Client: The target is a LuxR family transcriptional regulator: MTGPSERIRVLIADDQPLVRRGVALALTPDPAFDVVAEADNGQRAVELAHQHRPHVVVMDIRMPVLDGVQATERLVRELPACRVLALSTFDMDEYVVASLRAGASGFLPKDVSPAELVAAVRTVHTGEAAVAPRLLTRLISAYVTASRRPQPPSQVPGACELTPREVEVWHLLATGLDNAEIASAMGISTSTVKNHITSIFAKLSVRDRAQAVISAYESGLVEARWANSAGWT

The starting nanobody, numbered sequentially, is: QVQLVESGGGLVRTGGSLRLSCAASGSGVFLFRVKWYRQAPGLQREWIATIISNIVTEYASSVEGRFTGSRENEETVYLYLNNLEPEDTAVYYCEVLILSSGQTYWGQGTQVTVSS

Here is the predicted structure of the unmutated complex.
């Protein structure tokens, strides 16, 4: 039933008690948030998410029992209305990209400020990606480059339905521009950019910006640095 | 069936300009990503530009500032070669990724010759 604006229900999953406390302390002073549960491993996080139906799970990537990547994959599959914000150590690694491919809506380093954490949770709750677009692109590009295995372009389902303007937006977002930068580059409003992005996500069957960036690499629309040396075949 | 035609090459003096064209023929063809390469005699093929749209372009350092790509429409991309030098003498090729098929296609090349 409809009441006043509902609070953002948050589950915190991290095996480090100090991190869990820090996240809770960043969110609790703001009455917009309700920390509904805390878990110290991925299996417990999945169980509590089913029980509490949070809007956002702040998920540590590396946890015992069931790691954050596996937990994210289960949550996205089993509770599609639940959004996942991944947390990682200072070092970028393959787990961050794996969690994004599993369906996380964004990621933050664990040393992020309380203000940045609050902003990221709000962003994920509204359905937008909670990762700086340039950082997202750098992470995915670094992961693709580190594989040292060139992948031929593959057909991405739905890509052929995109309009030329949508392909342009898709390329720009995949190279790391935020919506305002895309709008400025194309000479259109940010509202129009958001409409294009919504249409792109629908046509590509992706749930967020991270998936759209990954799809751009898979289709060959965007390539890792070494791929530009590919020559004649 | 898709065929790519590069055109616009020719003989030009140092400091001159040319406009190359990469045009697809075939029903329903869309040029979503165009790469330009060139191959000078005795050298390996060199990537020089990637063109997605009039605002999304990327250039090799050897040509940045002198070469400019633009998209005329979904089937035709231009590459403007300015301030040409003898070292720019090469056969120029375009490679096109067609998103509807996920396939890339190459044209037959167009000769650019820059005299001193």
């Amino acid at each position: 039933m409809t009441g006043p604006s509902e609070r953002i229900r948050v589950l915190i999953a991290d095996d480090q008690p100090l991190v869990r406390r820090g996240v809770a302390l960043a969110l609790t002073p703001d009455p917009a948030f309700d920390v509904v549960a805390e878990a110290d491993n991925g299996q417990r996080a999945v169980e509590l998410a089913h029980q509490h139906r949070p809007h956002v799970v702040v998920m540590d990537i590396r946890m015992p029992v069931l790691d954050g990547v596996q937990a994210t994959e289960r949550l996205v599959r089993e509770l599609p209305a639940c959004r996942v914000l991944a947390l990682s150590t200072f070092d970028m690694d393959e787990y961050v990209v794996a969690s994004l491919r599993a369906g996380a809506s964004g990621f933050l380093p664990k040393d992020v400020s309380p203000a940045e954490l609050v902003a990221a949770v709000r962003t994920v709750h509204t359905g937008e990606a909670a990762v700086a677009p340039r950082l997202l692109t750098r992470l995915i590009s670094a992961y693709v480059t580190a594989s040292r295995r060139p992948q031929p372009p593959s057909q991405v389902p739905g890509a052929c339905e995109l309009t030329p303007r949508e392909v342009e937006v898709w390329h720009l977002l995949a190279t790391g521009l935020d919506n305002a930068e895309i709008a400025s580059a194309m000479g259109i409003s940010t509202s129009t950019v958001k409409n294009h992005i919504t249409s792109i996500f629908a046509k590509l069957s992706v749930r967020d910006r991270a998936q759209a960036v990954i799809s751009a690499y898979e289709s060959g629309l965007v390539e890792a640095r070494w791929a530009n040396s590919a020559g004649w075949t | 069936q898709v065929q790519l035609v590069e055109s616009g090459g020719g003989l030009v003096r140092t400091g001159g300009s040319l406009r190359l064209s990469c045009a697809a023929s075939g029903s329903g063809v869309f040029l979503f990503r165009v790469k330009w390469y060139r191959q000078a005699p005795g050298l390996q093929r060199e990537w020089i530009a990637t063109i997605i749209s009039n605002i999304v372009t990327e250039y090799a350092s050897s040509v940045e500032g002198r070469f400019t790509g633009s998209r005329e429409n979904e089937e035709t991309v231009y590459l403007y070669l300015n301030n040409l030098e003898p070292e720019d003498t090469a056969v120029y090729y375009c490679e096109v990724l067609i998103l509807s098929s996920g396939q890339t296609y190459w044209g037959q090349g167009t000769q650019v010759t820059v005299s001193s």

Consultant: Every structure and outcome here is predicted, and none is measured.

Client: Does the mutant with F to L at position 32 and G to N at 102 bind less well than the starting parent?

Consultant: Yes, it is predicted to bind less well. In the parent, F32 in CDR1 rests against target V167, and G102 in CDR3 grazes target P153. The mutant has no reliable placement, so its contacts cannot explain the loss.

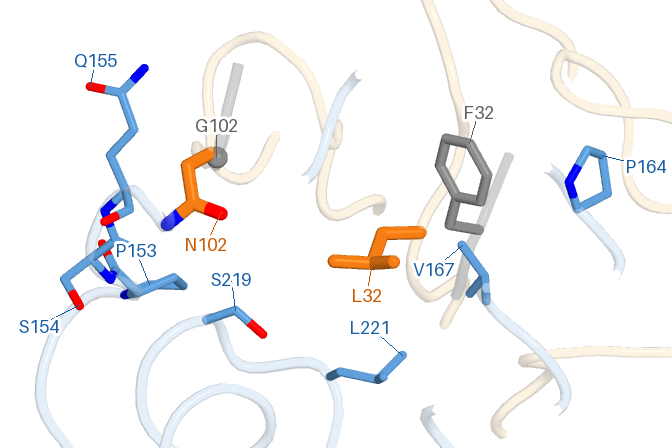
F to L at 32 and G to N at 102 near target V167 and P153, with old side chains gray, new ones orange and target residues blue. These views use one predicted model apiece and draw its polar contacts as dashes; the text goes by what most predictions agree on, which may be fewer bonds.

Client: Suppose we introduce L to Q at position 99. Is binding predicted to drop?

Consultant: No, it's predicted to rise, making this the parent. Leucine touches target V167, whereas glutamine lies against target A159 and C160 and hydrogen-bonds to the S154 backbone. Its amide probably suits that exposed backbone. Binder F30, F32 and I52 also gain contacts.

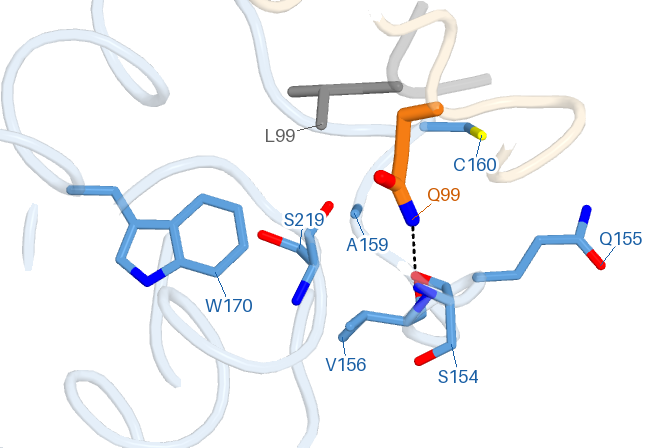
L to Q at 99, with target S154, A159 and C160.

Client: Is S to N at position 101 enhancing, neutral or detrimental?

Consultant: Neutral for predicted affinity, so the parent stays. Either polar side chain only brushes target Q155, and a new contact between binder W47 and target N228 brings no evident benefit.

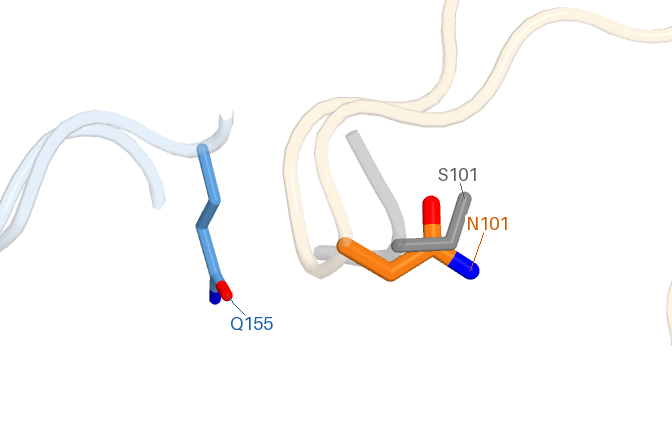
S to N at 101, beside target Q155.

Client: What is the expected outcome of G to Y at position 102?

Consultant: Binding is likely impaired relative to the parent. Glycine skims target P153 through Q155, while tyrosine presses against S154, Q155, A159 and S219. Binder Q99 gains a hydrogen bond and S100 loses one. The large, rigid ring may fit awkwardly, though the contacts don't settle it.

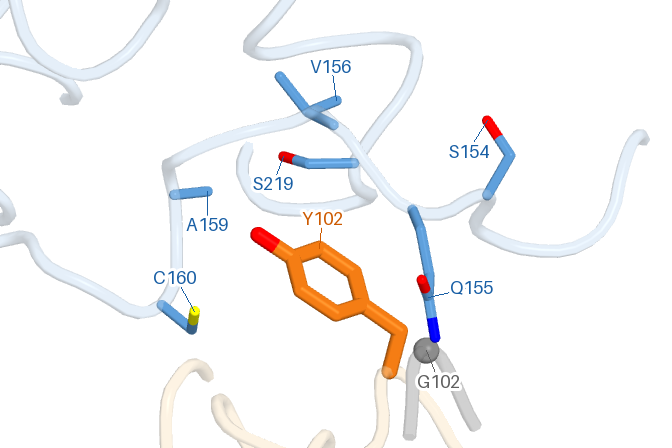
G to Y at 102, among target S154, Q155, A159 and S219.

Client: Does combining F to Y at position 30, F to W at 32 and K to R at 35 weaken binding?

Consultant: Yes, predicted binding is weaker. Residue 30 keeps target P164 but loses V167, residue 32 trades target L221 for A159, and residue 35 keeps its salt bridge to target E223. Binder I55 and Q99 also lose contacts. The larger rings may disturb the fit, but no edit is isolated.

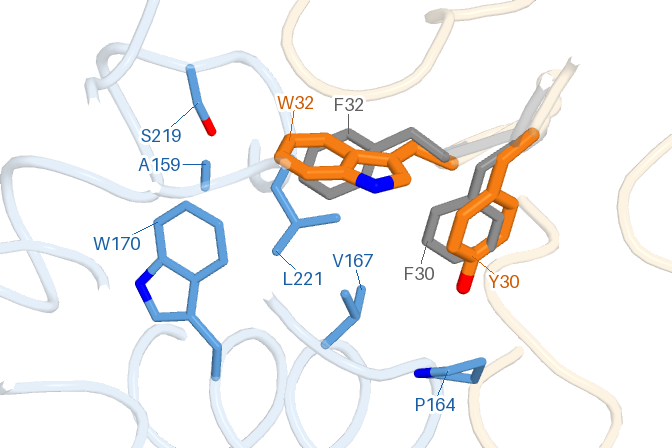
F to W at 32 and F to Y at 30, with target P164, V167 and W170.

Client: With F to N at position 30, R to K at 33 and L to V at 97, is binding predicted to drop?

Consultant: Yes, it's predicted to drop sharply. Asparagine gives up the ring's contacts with target P164 and V167. Valine scarcely reaches target G220, where leucine sits snugly. Lysine preserves the salt bridge to target E223 and the hydrogen bond to G220, so lost nonpolar packing seems the likelier cause.

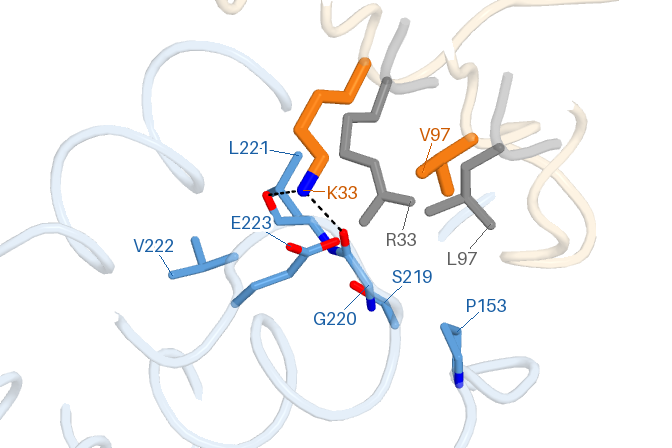
R to K at 33 and L to V at 97, with target G220, L221 and E223.

Client: How would you classify I to S at position 52, L to G at 97 and S to E at 101?

Consultant: Strongly detrimental to predicted affinity. The parent's I52 meets target H171 and L221, its L97 meets target P153 and G220, and its S101 is peripheral. The mutant cannot be placed confidently, plausibly because two hydrophobic supports disappear together.

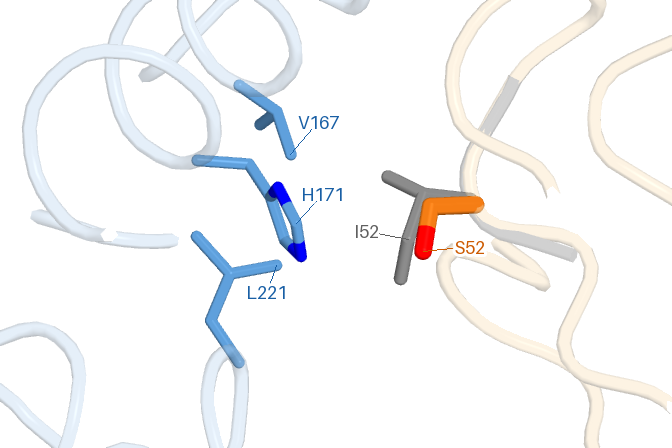
I to S at 52, overlaid on the parent's pose, near target V167, H171 and L221.

Client: What should I expect from R to I at position 33 with Q to W at 99?

Consultant: Binding is likely much impaired. The parent's R33 bonds to target G220 and E223, and its Q99 to the target backbone. No dependable pose emerges for the mutant. Losing the charge, the amide or both could be responsible.

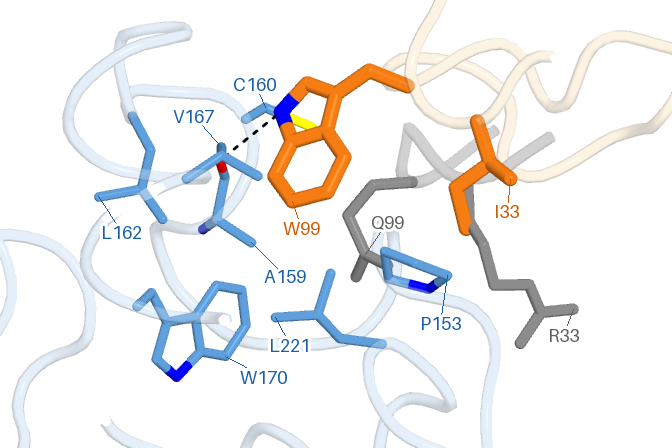
Q to W at 99 and R to I at 33, with target A159, C160 and L221.

Client: Does the mutant with only L to V at position 97 bind less well?

Consultant: Yes, far less well in the prediction. Valine keeps target P153 but loses G220, and binder E95 now sits near the like-charged target E223. Leucine's reach seems important, since a glycine offers no side chain to meet a shorter partner.

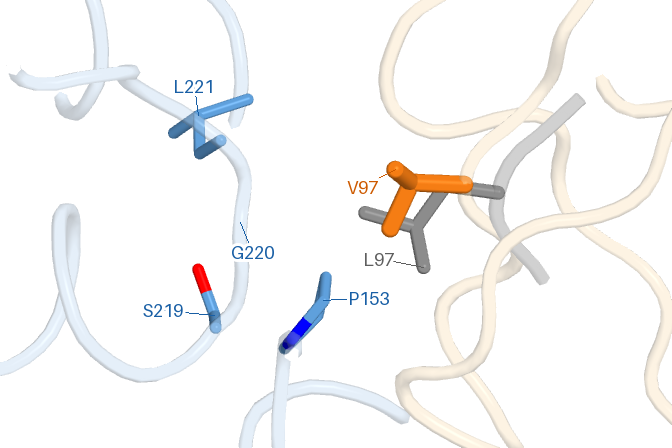
L to V at 97, near target P153 and G220.

Client: Assume F to D at position 30, L to I at 97 and G to E at 102. Does predicted binding fall?

Consultant: Yes, it's predicted to fall steeply. The parent's F30 covers target P164 and V167, its L97 meets target G220, and its G102 hardly engages. The mutant's placement is uncertain, but burying carboxylates or reshaping residue 97 could each be costly.

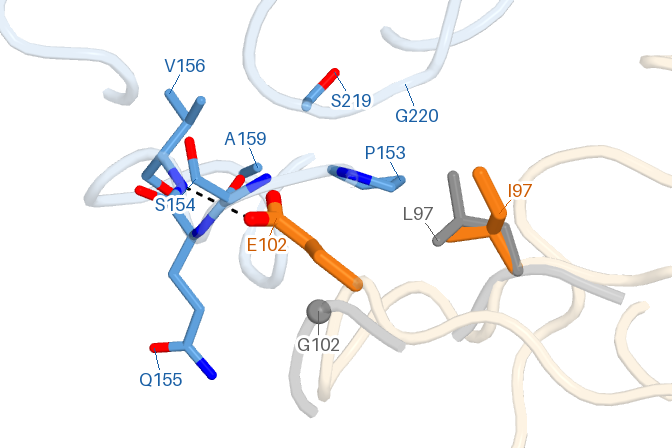
G to E at 102 and L to I at 97, with target V156, A159 and G220.

Client: Enhancing, neutral or detrimental: F to L at position 32 with G to L at 102?

Consultant: Enhancing, by prediction, and both edits enter the parent. L32 keeps target V167 while releasing W170 and L221. Unlike glycine, L102 nestles against target S154, V156, A159 and S219, suggesting that an aliphatic chain suits this partly nonpolar patch. The earlier L32 mutant with N102 fares worse, but it also differs at 99, so the credit remains uncertain.

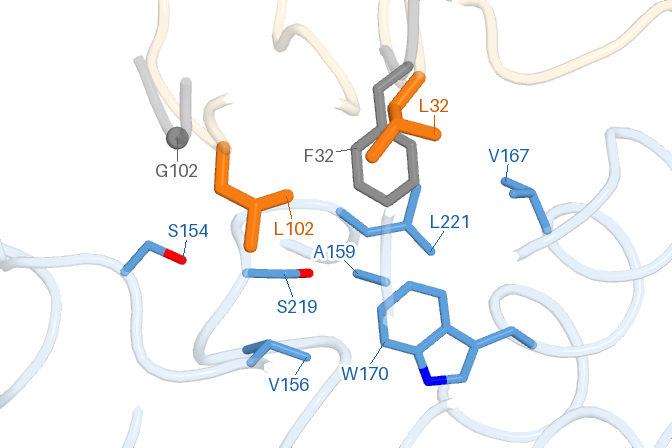
G to L at 102 and F to L at 32, with target V156, A159, V167 and S219.

Client: What is expected for L to I at position 97 with L to T at 102?

Consultant: Binding is likely far poorer than the parent's. Isoleucine only grazes target G220, and threonine touches target S154 and Q155 but loses V156, A159 and S219. Both branch close to the backbone, which may prevent them from filling leucine's space.

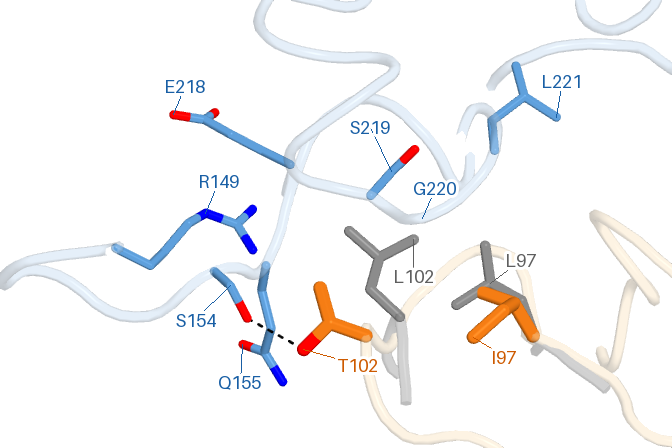
L to T at 102 and L to I at 97, with target S154, Q155, S219 and G220.

Client: Does Q to Y at position 99 weaken binding?

Consultant: Yes, computed binding is much weaker. In this parent, Q99 hydrogen-bonds to the backbone of target A159, C160 and L162. The mutant has no trustworthy pose; presumably a bulky ring cannot reproduce the amide's bonding.

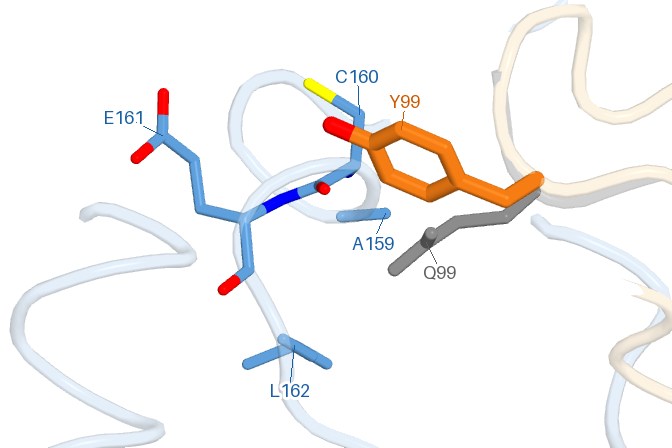
Q to Y at 99, overlaid on the parent's pose, beside target A159, C160 and L162.

Client: With V to I at position 56, E to R at 58 and I to L at 98, is binding predicted to drop?

Consultant: No, it's predicted to rise, and all three edits are kept. In CDR2, residue 56 retains target H171 and L172 and adds E168 and W226. R58 leans on that tryptophan, where glutamate has no steady contact, and binder T50 joins in. Residue 98 makes no lasting contact either way. Covering the target's W226 ring plausibly helps, though no edit is tested alone.

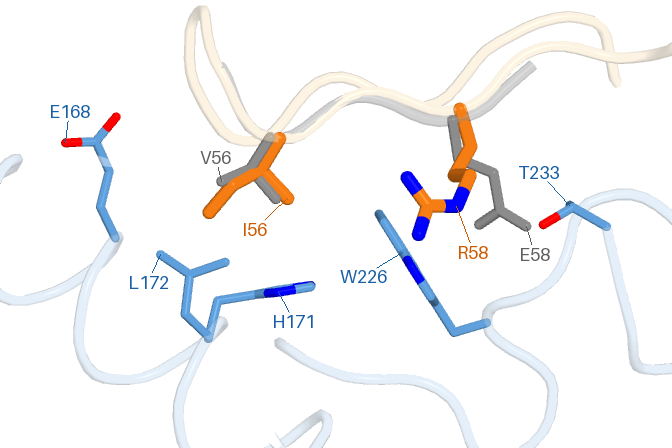
V to I at 56 and E to R at 58, with target E168, H171, L172 and W226.

Client: Which design is best overall?

Consultant: That last mutant, predicted to be far better than the start, with moderate confidence in its interface. It carries L32, I56, R58, L98, Q99 and L102: QVQLVESGGGLVRTGGSLRLSCAASGSGVFLLRVKWYRQAPGLQREWIATIISNIITRYASSVEGRFTGSRENEETVYLYLNNLEPEDTAVYYCEVLLQSSLQTYWGQGTQVTVSS

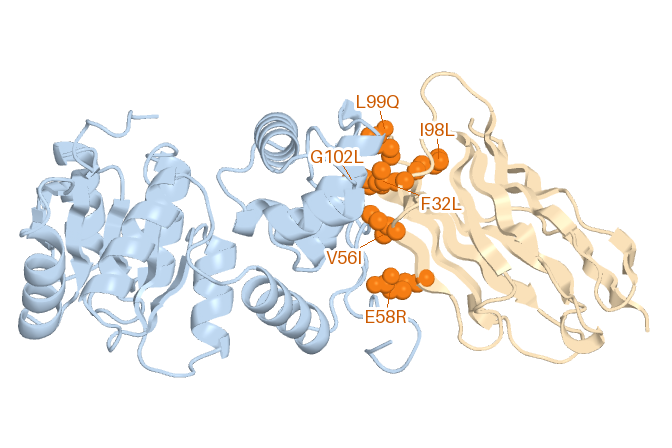
The final complex, with the target pale blue, the binder pale orange and side chains differing from the start as orange spheres.

Client: What does this target want from a binder?

Consultant: In CDR3, the predictions favor leucine at 97 against target G220, glutamine at 99 for the target backbone around C160, and leucine at 102 against target V156 and A159. In CDR1, they favor hydrophobic residues at 30 and 32 over target V167, and positive charges at 33 and 35 beside target E223. In CDR2, they favor isoleucines at 52, 55 and 56 along the target's helical surface, serine at 53 bonding to target E168, and arginine at 58 on target W226.

They argue against shortening binder residue 97 or putting aromatic rings at 99 or 102. Less certainly, since the edits come in combinations, they disfavor polar replacements at 30, 52 and 102.